A tyrosine on a loop is the most distinctive residue of this site on a rhodanese-related sulfurtransferase from Halorientalis, offering both an aromatic face and a hydrogen-bonding hydroxyl. The binder was an 80-residue minibinder. All structures and binding effects were predicted by computation, and none was measured.

Target sequence: MSNTDIEAVEVARRLETDDAAELFVLDVRKERDYAQRRIPESTNVPVYEDLLQYDYSGLENHLDELPENEEIAVVCKAGVTSARAAEFLRAQGFEAKSVRNGMHAWGRVDHDMQ

Starting binder: SERERRIRELEELLTRGFDRIDELHRNNPGIPKSRLKRLNKVLAKYFDALYARSDDDYMPDFDDEEFDAEAFAEFLRLLQ

Co-folded model of the target and the binder:
């Protein structure tokens, strides 16, 4: 298991405990995807198209909104663009990890919780 | 399950494709960003197709976009 990834089941576990405030979930998907379905309490910074071309300027403009002392779980659809975003954030000094397999993996976890 | 194993195999193949695009970007700083974006979109369409078949709640990004044959051909060259 990579030190740079976090599993969707672990995100779900962290959100259910008293320590949920220690995990910040950052969703980099398009607004319409976030509005349709999202991880509870997550924050959307919709930079998907930028991340496809390695353009981090949109994310950079939101750094002051991100916690410096909490772990950040970055989520996208499948785990690719969130891995790029997490790598950028780590270079900026944040403790950022990518949710492995993105919202696809979250969808399976959410289904099992029903 | 056999279904889940096949999904993970295809995920791994697509992930390797994205890794090769990352490598292309890293090794070729002069490549236009629009070309990299096109390559990434081709692979993203394959992920959408995979996940739409296996996850009824999955919302694909692509709605009326034309298939980019040039990017797909380049993707195939990256995979050998």
């Amino acid at each position: 298991m990579s030190n740079t990834d976090i599993e969707a089941v672990e995100v779900a576990r962290r959100l259910e405990t008293d320590d949920a405030a220690e995990l910040f979930v950052l969703d980099v998907r398009k607004e319409r995807d976030y509005a349709q379905r999202r991880i509870p309490e997550s924050t959307n910074v919709p930079v998907y198209e930028d991340l496809l071309q390695y353009d981090y300027s949109g994310l950079e403009n939101h750094l002051d909104e991100l916690p410096e002392n909490e772990e950040i779980a970055v989520v996208c659809k499948a785990g690719v663009t969130s891995a790029r975003a997490a790598e950028f954030l780590r270079a900026q000094g944040f403790e950022a990890k990518s949710v492995r397999n993105g919202m696809h993996a979250w969808g399976r976890v959410d289904h099992d919780m029903q | 399950s056999e279904r889940e194993r096949r999904i993970r195999e295809l995920e791994e193949l697509l992930t390797r494709g994205f890794d090769r695009i990352d490598e292309l970007h890293r090794n070729n700083p002069g490549i236009p960003k629009s070309r990299l974006k096109r390559l990434n979109k081709v692979l993203a369409k394959y992920f959408d197709a995979l996940y739409a078949r296996s996850d009824d709640d999955y919302m694909p990004d692509f709605d009326d976009e034309e298939f980019d044959a040039e990017a797909f051909a380049e993707f195939l060259r990256l995979l050998q």

Initially, binder D22, H25 and L36 surrounded that tyrosine, target Y54. The binder's second helix ran from target E49 and L52 toward K77 and H104, and the following loop also met target K77.

## Trial 1: Y51H and D61E

Y51H with D61E gave a poorer predicted binder. The smaller histidine kept contact with target H104 but lost A78. Binder D61 had hydrogen-bonded to target Y48 and formed a salt bridge with K77, whereas glutamate made no lasting contact, perhaps because its extra carbon misplaced the charge.

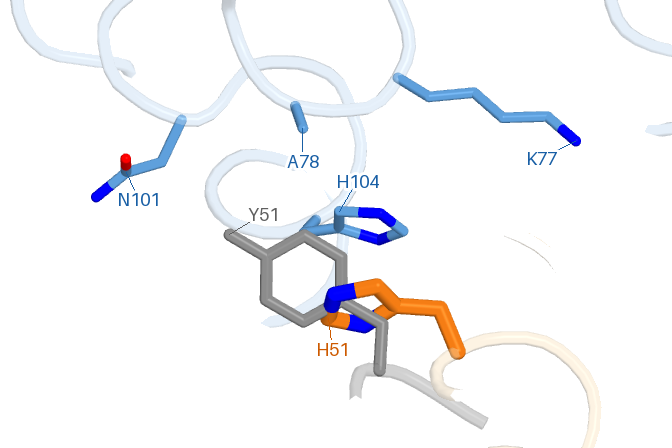
Y51H near target K77, A78, N101 and H104, with the old side chain gray, the new one orange and target residues blue. These views use one predicted model apiece and draw its polar contacts as dashes; only those that persist from model to model count as bonds in the text.

## Trial 2: H25W and Y58D

Predicted affinity was lower with H25W and Y58D. Binder H25 had rested against target Y54, and binder Y58 against target K77, but the variant could not be placed reliably. Tryptophan's bulk or the loss of the tyrosine ring could have been responsible.

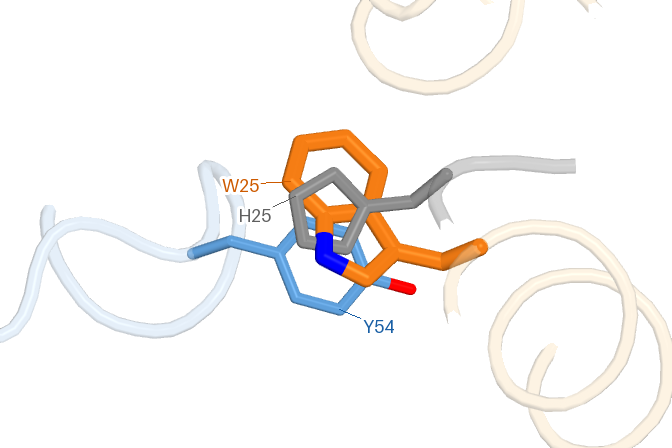
H25W beside target Y54.

## Trial 3: H25L and K33L

H25L and K33L were predicted to weaken binding greatly, and left the binding mode uncertain. Binder K33 had only grazed target Q53 and Y54. With H25 also replaced, two polar side chains near target Y54 became hydrophobic, which may have suited this partly polar patch poorly.

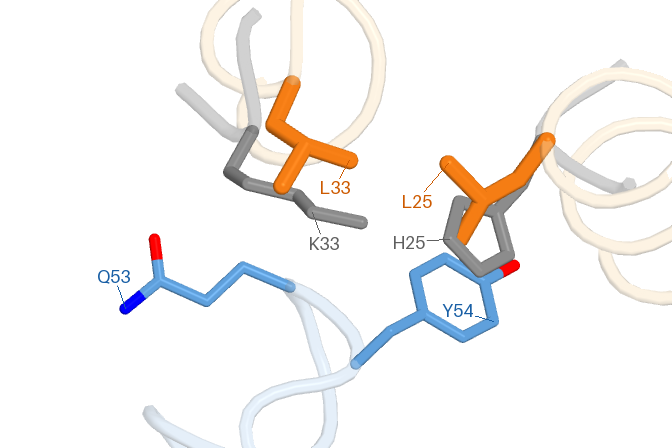
H25L and K33L near target Q53 and Y54, with the variant laid onto the earlier pose.

## Trial 4: Y51H, D61E and F62Y

The combination of Y51H, D61E and F62Y ranked lower. The losses of trial 1 recurred, and the binder shifted on the target. Neither ring at binder position 62 made steady contact, so the added hydroxyl offered no evident compensation.

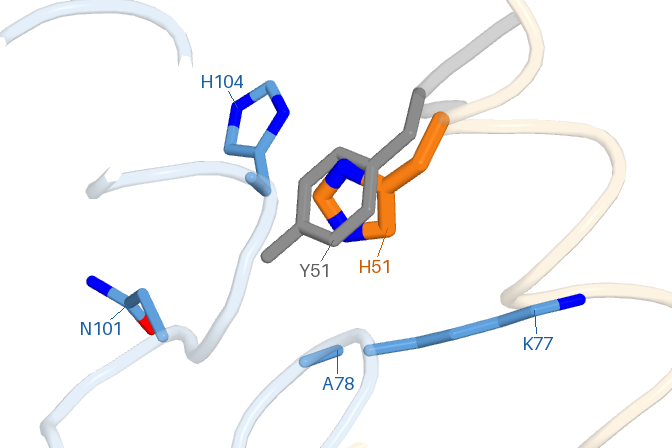
Y51H near target K77, A78, N101 and H104.

## Trial 5: Y51M and D57N

Y51M with D57N left predicted affinity about the same. Methionine retained target H104 but not A78, while the asparagine moved from the fringe of target R37 to H111. Binder E11 gained polar bonds to target H104 and R108, and binder K33 settled against target Q53, so gains may have offset losses.

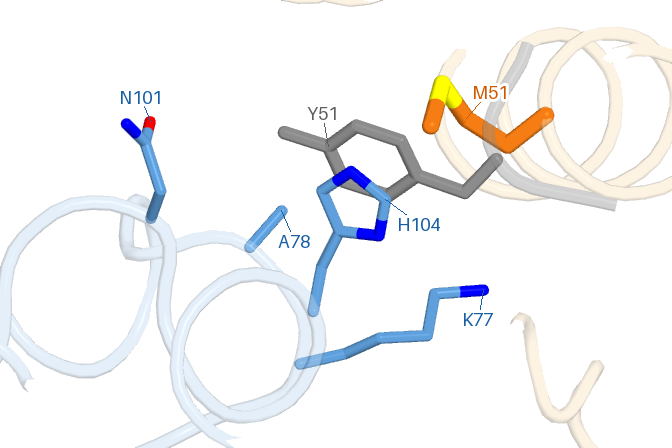
Y51M near target K77, A78, N101 and H104.

## Trial 6: K37S and P60Q

With K37S and P60Q, the design was predicted to bind more weakly. Serine, short and uncharged, still touched target Q53 but gave up the salt bridge to E49, a plausible cause. Binder position 60 remained peripheral, and binder Y51 lost contact with target A78.

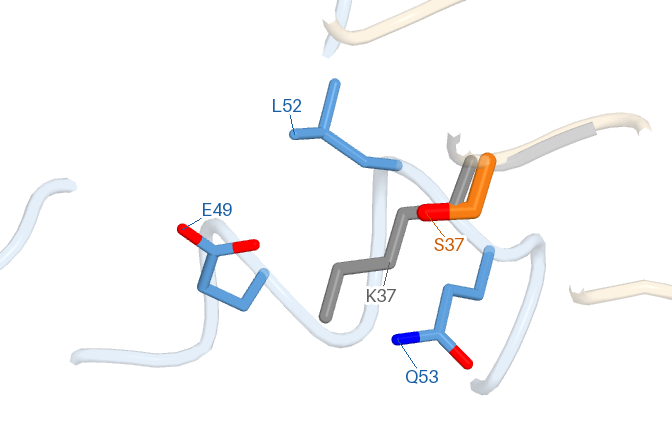
K37S near target E49, L52 and Q53.

## Trial 7: F18Y and I21F

F18Y and I21F produced a far poorer predicted binder, with no dependable placement. Binder F18 had lain against target V80, and binder I21 had just reached target Y54. A hydroxyl beside the hydrophobic valine, or crowding by the new ring, might explain this.

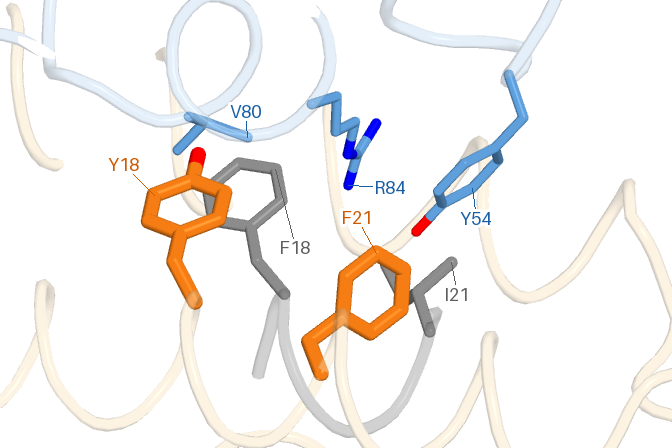
F18Y and I21F near target Y54, V80 and R84.

## Trial 8: H25M and N40F

Predicted affinity fell sharply with H25M and N40F, and no trustworthy complex emerged. Binder N40 had hydrogen-bonded to target R84 and the backbone of L52, which a phenylalanine side chain cannot do. The histidine against target Y54 was also gone, so the cause remained ambiguous.

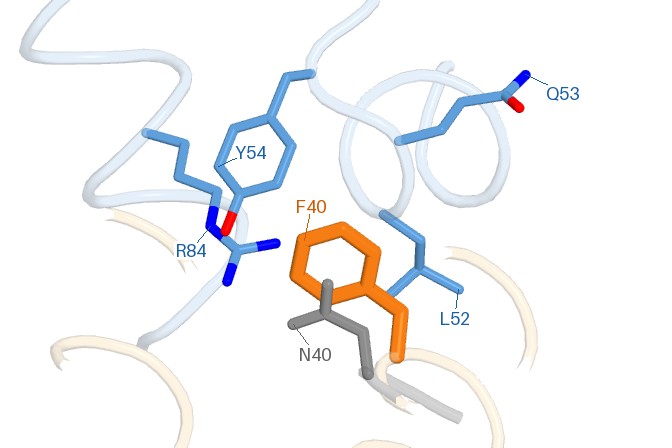
N40F near target L52, Q53, Y54 and R84, with the variant laid onto the earlier pose.

## Trial 9: K37R and A44R

K37R with A44R ranked lower, and its position on the target was uncertain. Arginine preserved the charge that binder K37 had presented to target E49, but with a broader tip. Binder A44 had just brushed target Y48, where a long side chain may have lacked room.

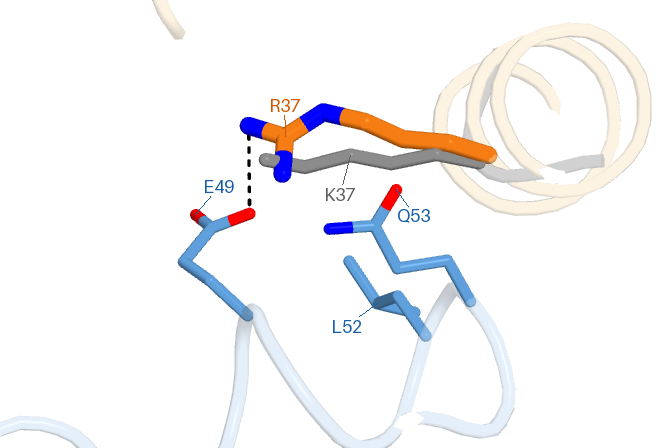
K37R near target E49, L52 and Q53.

## Trial 10: T15Y and Y51H

T15Y and Y51H were predicted to strengthen binding, and both were carried forward. Binder T15 had made no steady contact, but tyrosine reached target V80 and hydrogen-bonded to N101 and the backbone of A78. Binder H51 again touched only target H104. The tyrosine's reach was the likelier source of the gain, although it was not tested alone.

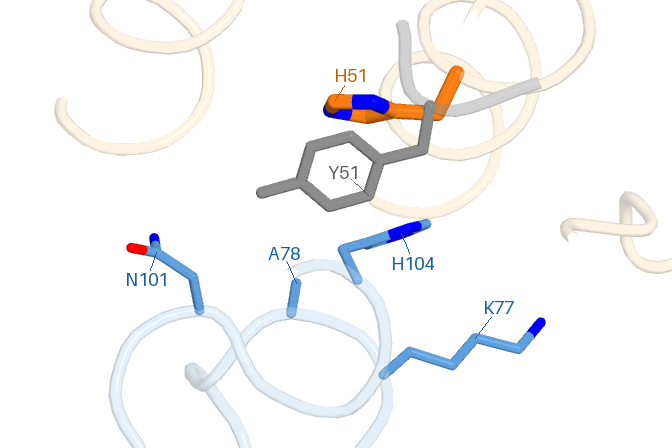
Y51H near target K77, A78, N101 and H104.

## Trial 11: K33D and L36M

Adding K33D and L36M made a much poorer predicted binder, whose placement was unresolved. Binder L36 had pressed against target Y54, and flexible methionine may have supported that ring less well. Alternatively, reversing the charge of binder K33, at the edge of target Q53, may have brought repulsion from nearby target D55.

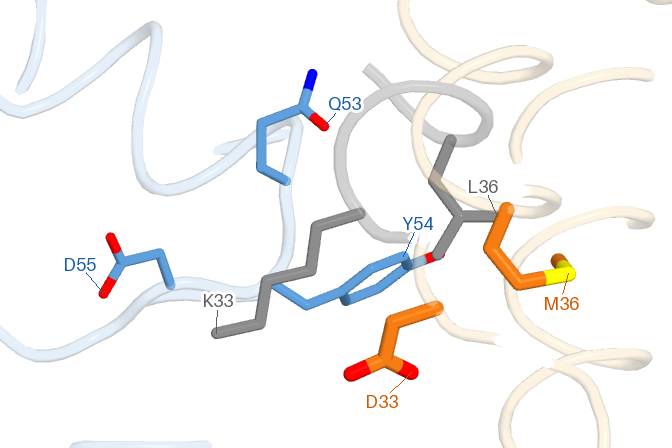
L36M and K33D near target Q53, Y54 and D55.

## Trial 12: E11D, V42T and F47Y

With E11D, V42T and F47Y, predicted affinity was higher, and this became the best design so far. Binder positions 11 and 42 had no steady target contact before or after. The ring at binder position 47 kept target A78 but exchanged H104 for K77. A hydroxyl may suit these polar neighbours, though no change was isolated.

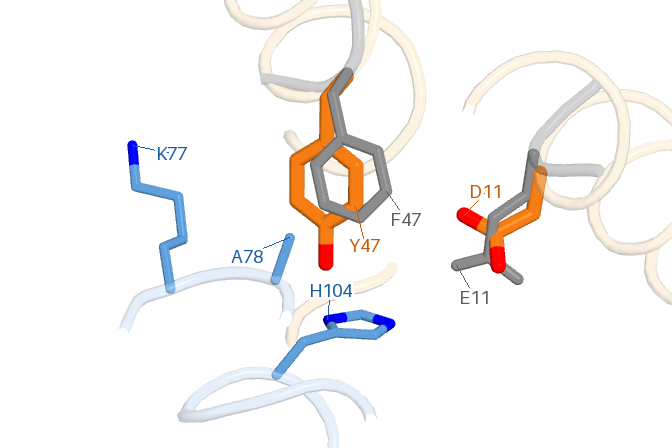
F47Y and E11D, shown with target K77, A78 and H104.

## Trial 13: Y47H and D48G

Y47H with D48G was predicted to bind far more weakly. Histidine touched target A78 and H104 rather than K77, and glycine removed binder D48's salt bridge to that same lysine. Both changes thus withdrew from target K77, and glycine may also have loosened the second helix.

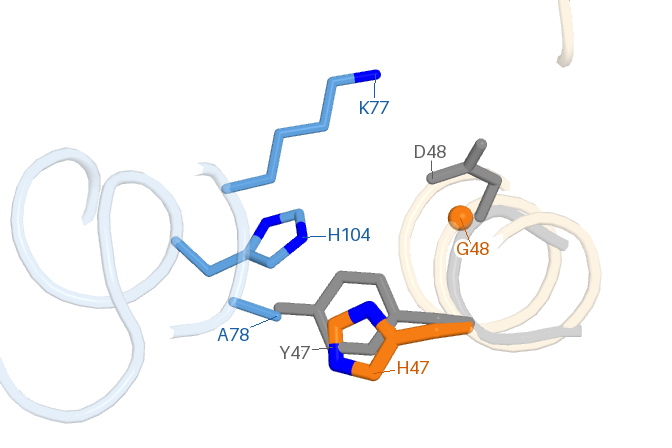
Y47H and D48G near target K77, A78 and H104.

## Trial 14: F62Y and A73E

F62Y and A73E yielded a better predicted binder, and both were kept. Neither position, in the loop and third helix respectively, made steady target contact, so their own contacts did not explain the gain. Binder Y47 did acquire a hydrogen bond to target H104, possibly through an indirect adjustment.

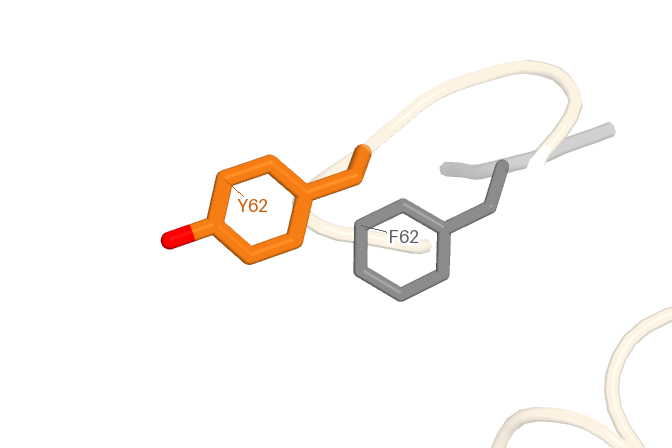
F62Y, with the old binder laid onto the new pose and no target residue close enough to draw.

## Trial 15: D22E and S34Q

D22E and S34Q ranked far below the best design so far, without a credible binding mode. Binder D22 had hydrogen-bonded to target Y54 and paired with R84, while binder S34 scarcely touched target Q53. Glutamate kept the charge, but its length may have disrupted this arrangement.

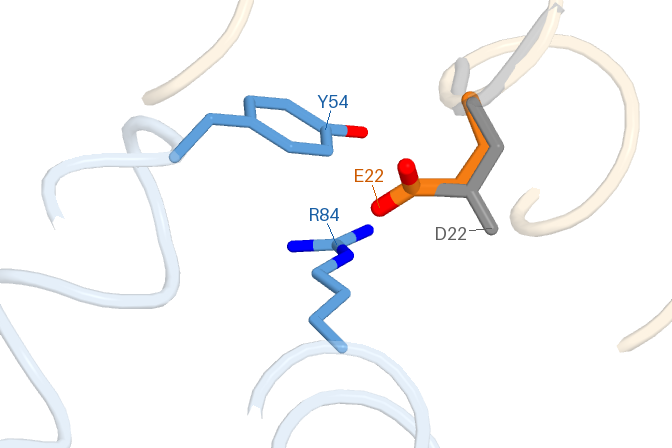
D22E near target Y54 and R84, with the variant laid onto the earlier pose.

## Trial 16: K41T and L78S

K41T with L78S ranked about level, and neither was kept. Threonine lost the salt bridge to target E49 and most contact with L52, and binder Y47 lost its hydrogen bond to target H104. Binder position 78 stayed off the interface. These contacts appeared dispensable here, unless the serine compensated indirectly.

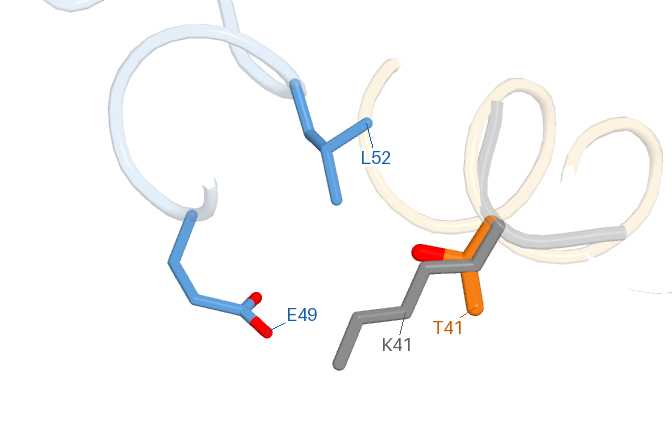
K41T near target E49 and L52.

## Trial 17: Y15T and H25L

Predicted affinity was much lower with Y15T and H25L, and the complex was poorly defined. Threonine was presumably too short to replace binder Y15 against target A78, V80 and N101. Because the histidine beside target Y54 was also replaced, this reversal did not isolate the tyrosine's contribution.

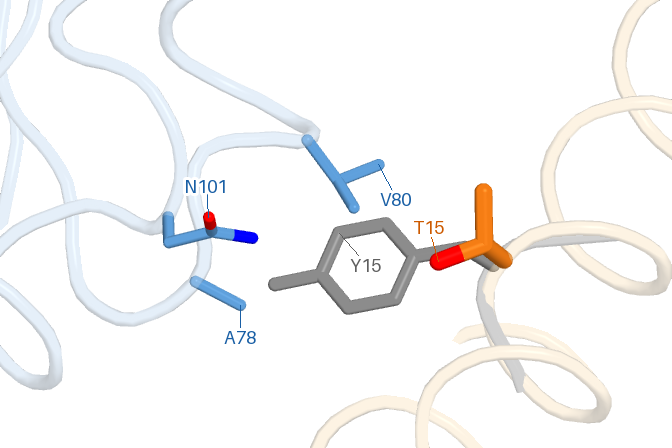
Y15T near target A78, V80 and N101, with the variant laid onto the earlier pose.

## Trial 18: H25L and Y47L

H25L and Y47L were predicted to weaken binding substantially. Binder L25 still lay against target Y54, but binder L47, lacking a ring and hydroxyl, kept only target A78, losing K77 and H104. Binder D22 traded a backbone hydrogen bond for packing with target Y54, while binder Y15 lost packing on target A78 and binder K37 on target L52. The disturbance therefore spread across the interface.

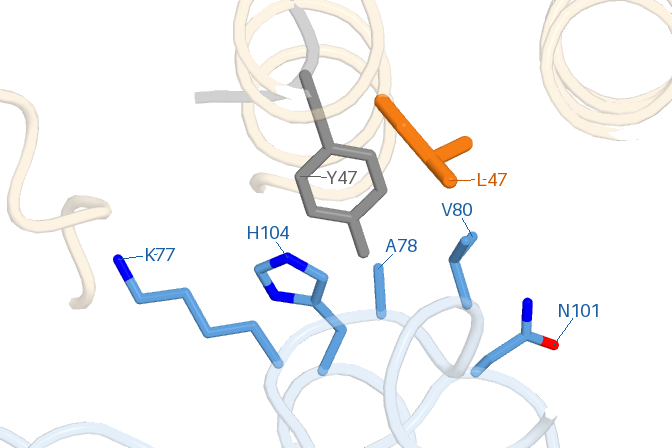
Y47L near target K77, A78, V80, N101 and H104.

## What the target wants from a binder

The best design overall came from trial 14 and carried E11D, T15Y, V42T, F47Y, Y51H, F62Y and A73E. It ranked far higher than the starting binder, and its interface was predicted with confidence.

Final binder: SERERRIRELDELLYRGFDRIDELHRNNPGIPKSRLKRLNKTLAKYYDALHARSDDDYMPDYDDEEFDAEAFEEFLRLLQ

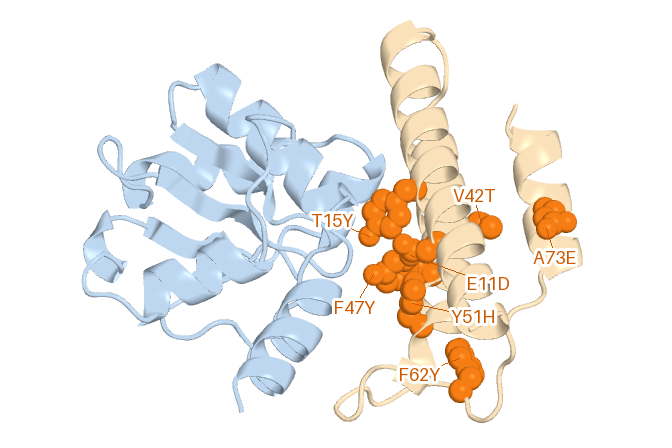
The final complex, with the target pale blue, the binder pale orange and side chains that differ from the start as orange spheres.

Although changes were always tested in groups, the predictions favor a consistent pattern. Around target Y54, L52 and R84, they favor a short acid at binder position 22, histidine at 25, leucine at 36 and a hydrogen-bonding amide at 40. Every variant replacing one of these ranked lower.

Along target V80, A78, N101 and H104, they favor aromatic binder residues: phenylalanine at 18, and tyrosines at 15 and 47 that combine packing with hydrogen bonding. Binder position 51 appeared more tolerant. Complementary charges were favored too, with binder K37 facing target E49 and binder D48 facing target K77, while binder K41 seemed less important. In the binder's loop, D57 finally paired with target R37, and the early contacts of D61 were no longer prominent.

The predictions argue against adding bulk around target Y54, lengthening the acid at binder position 22, shrinking the tyrosines at 15 and 47, or removing the charged partners of target K77 and R84.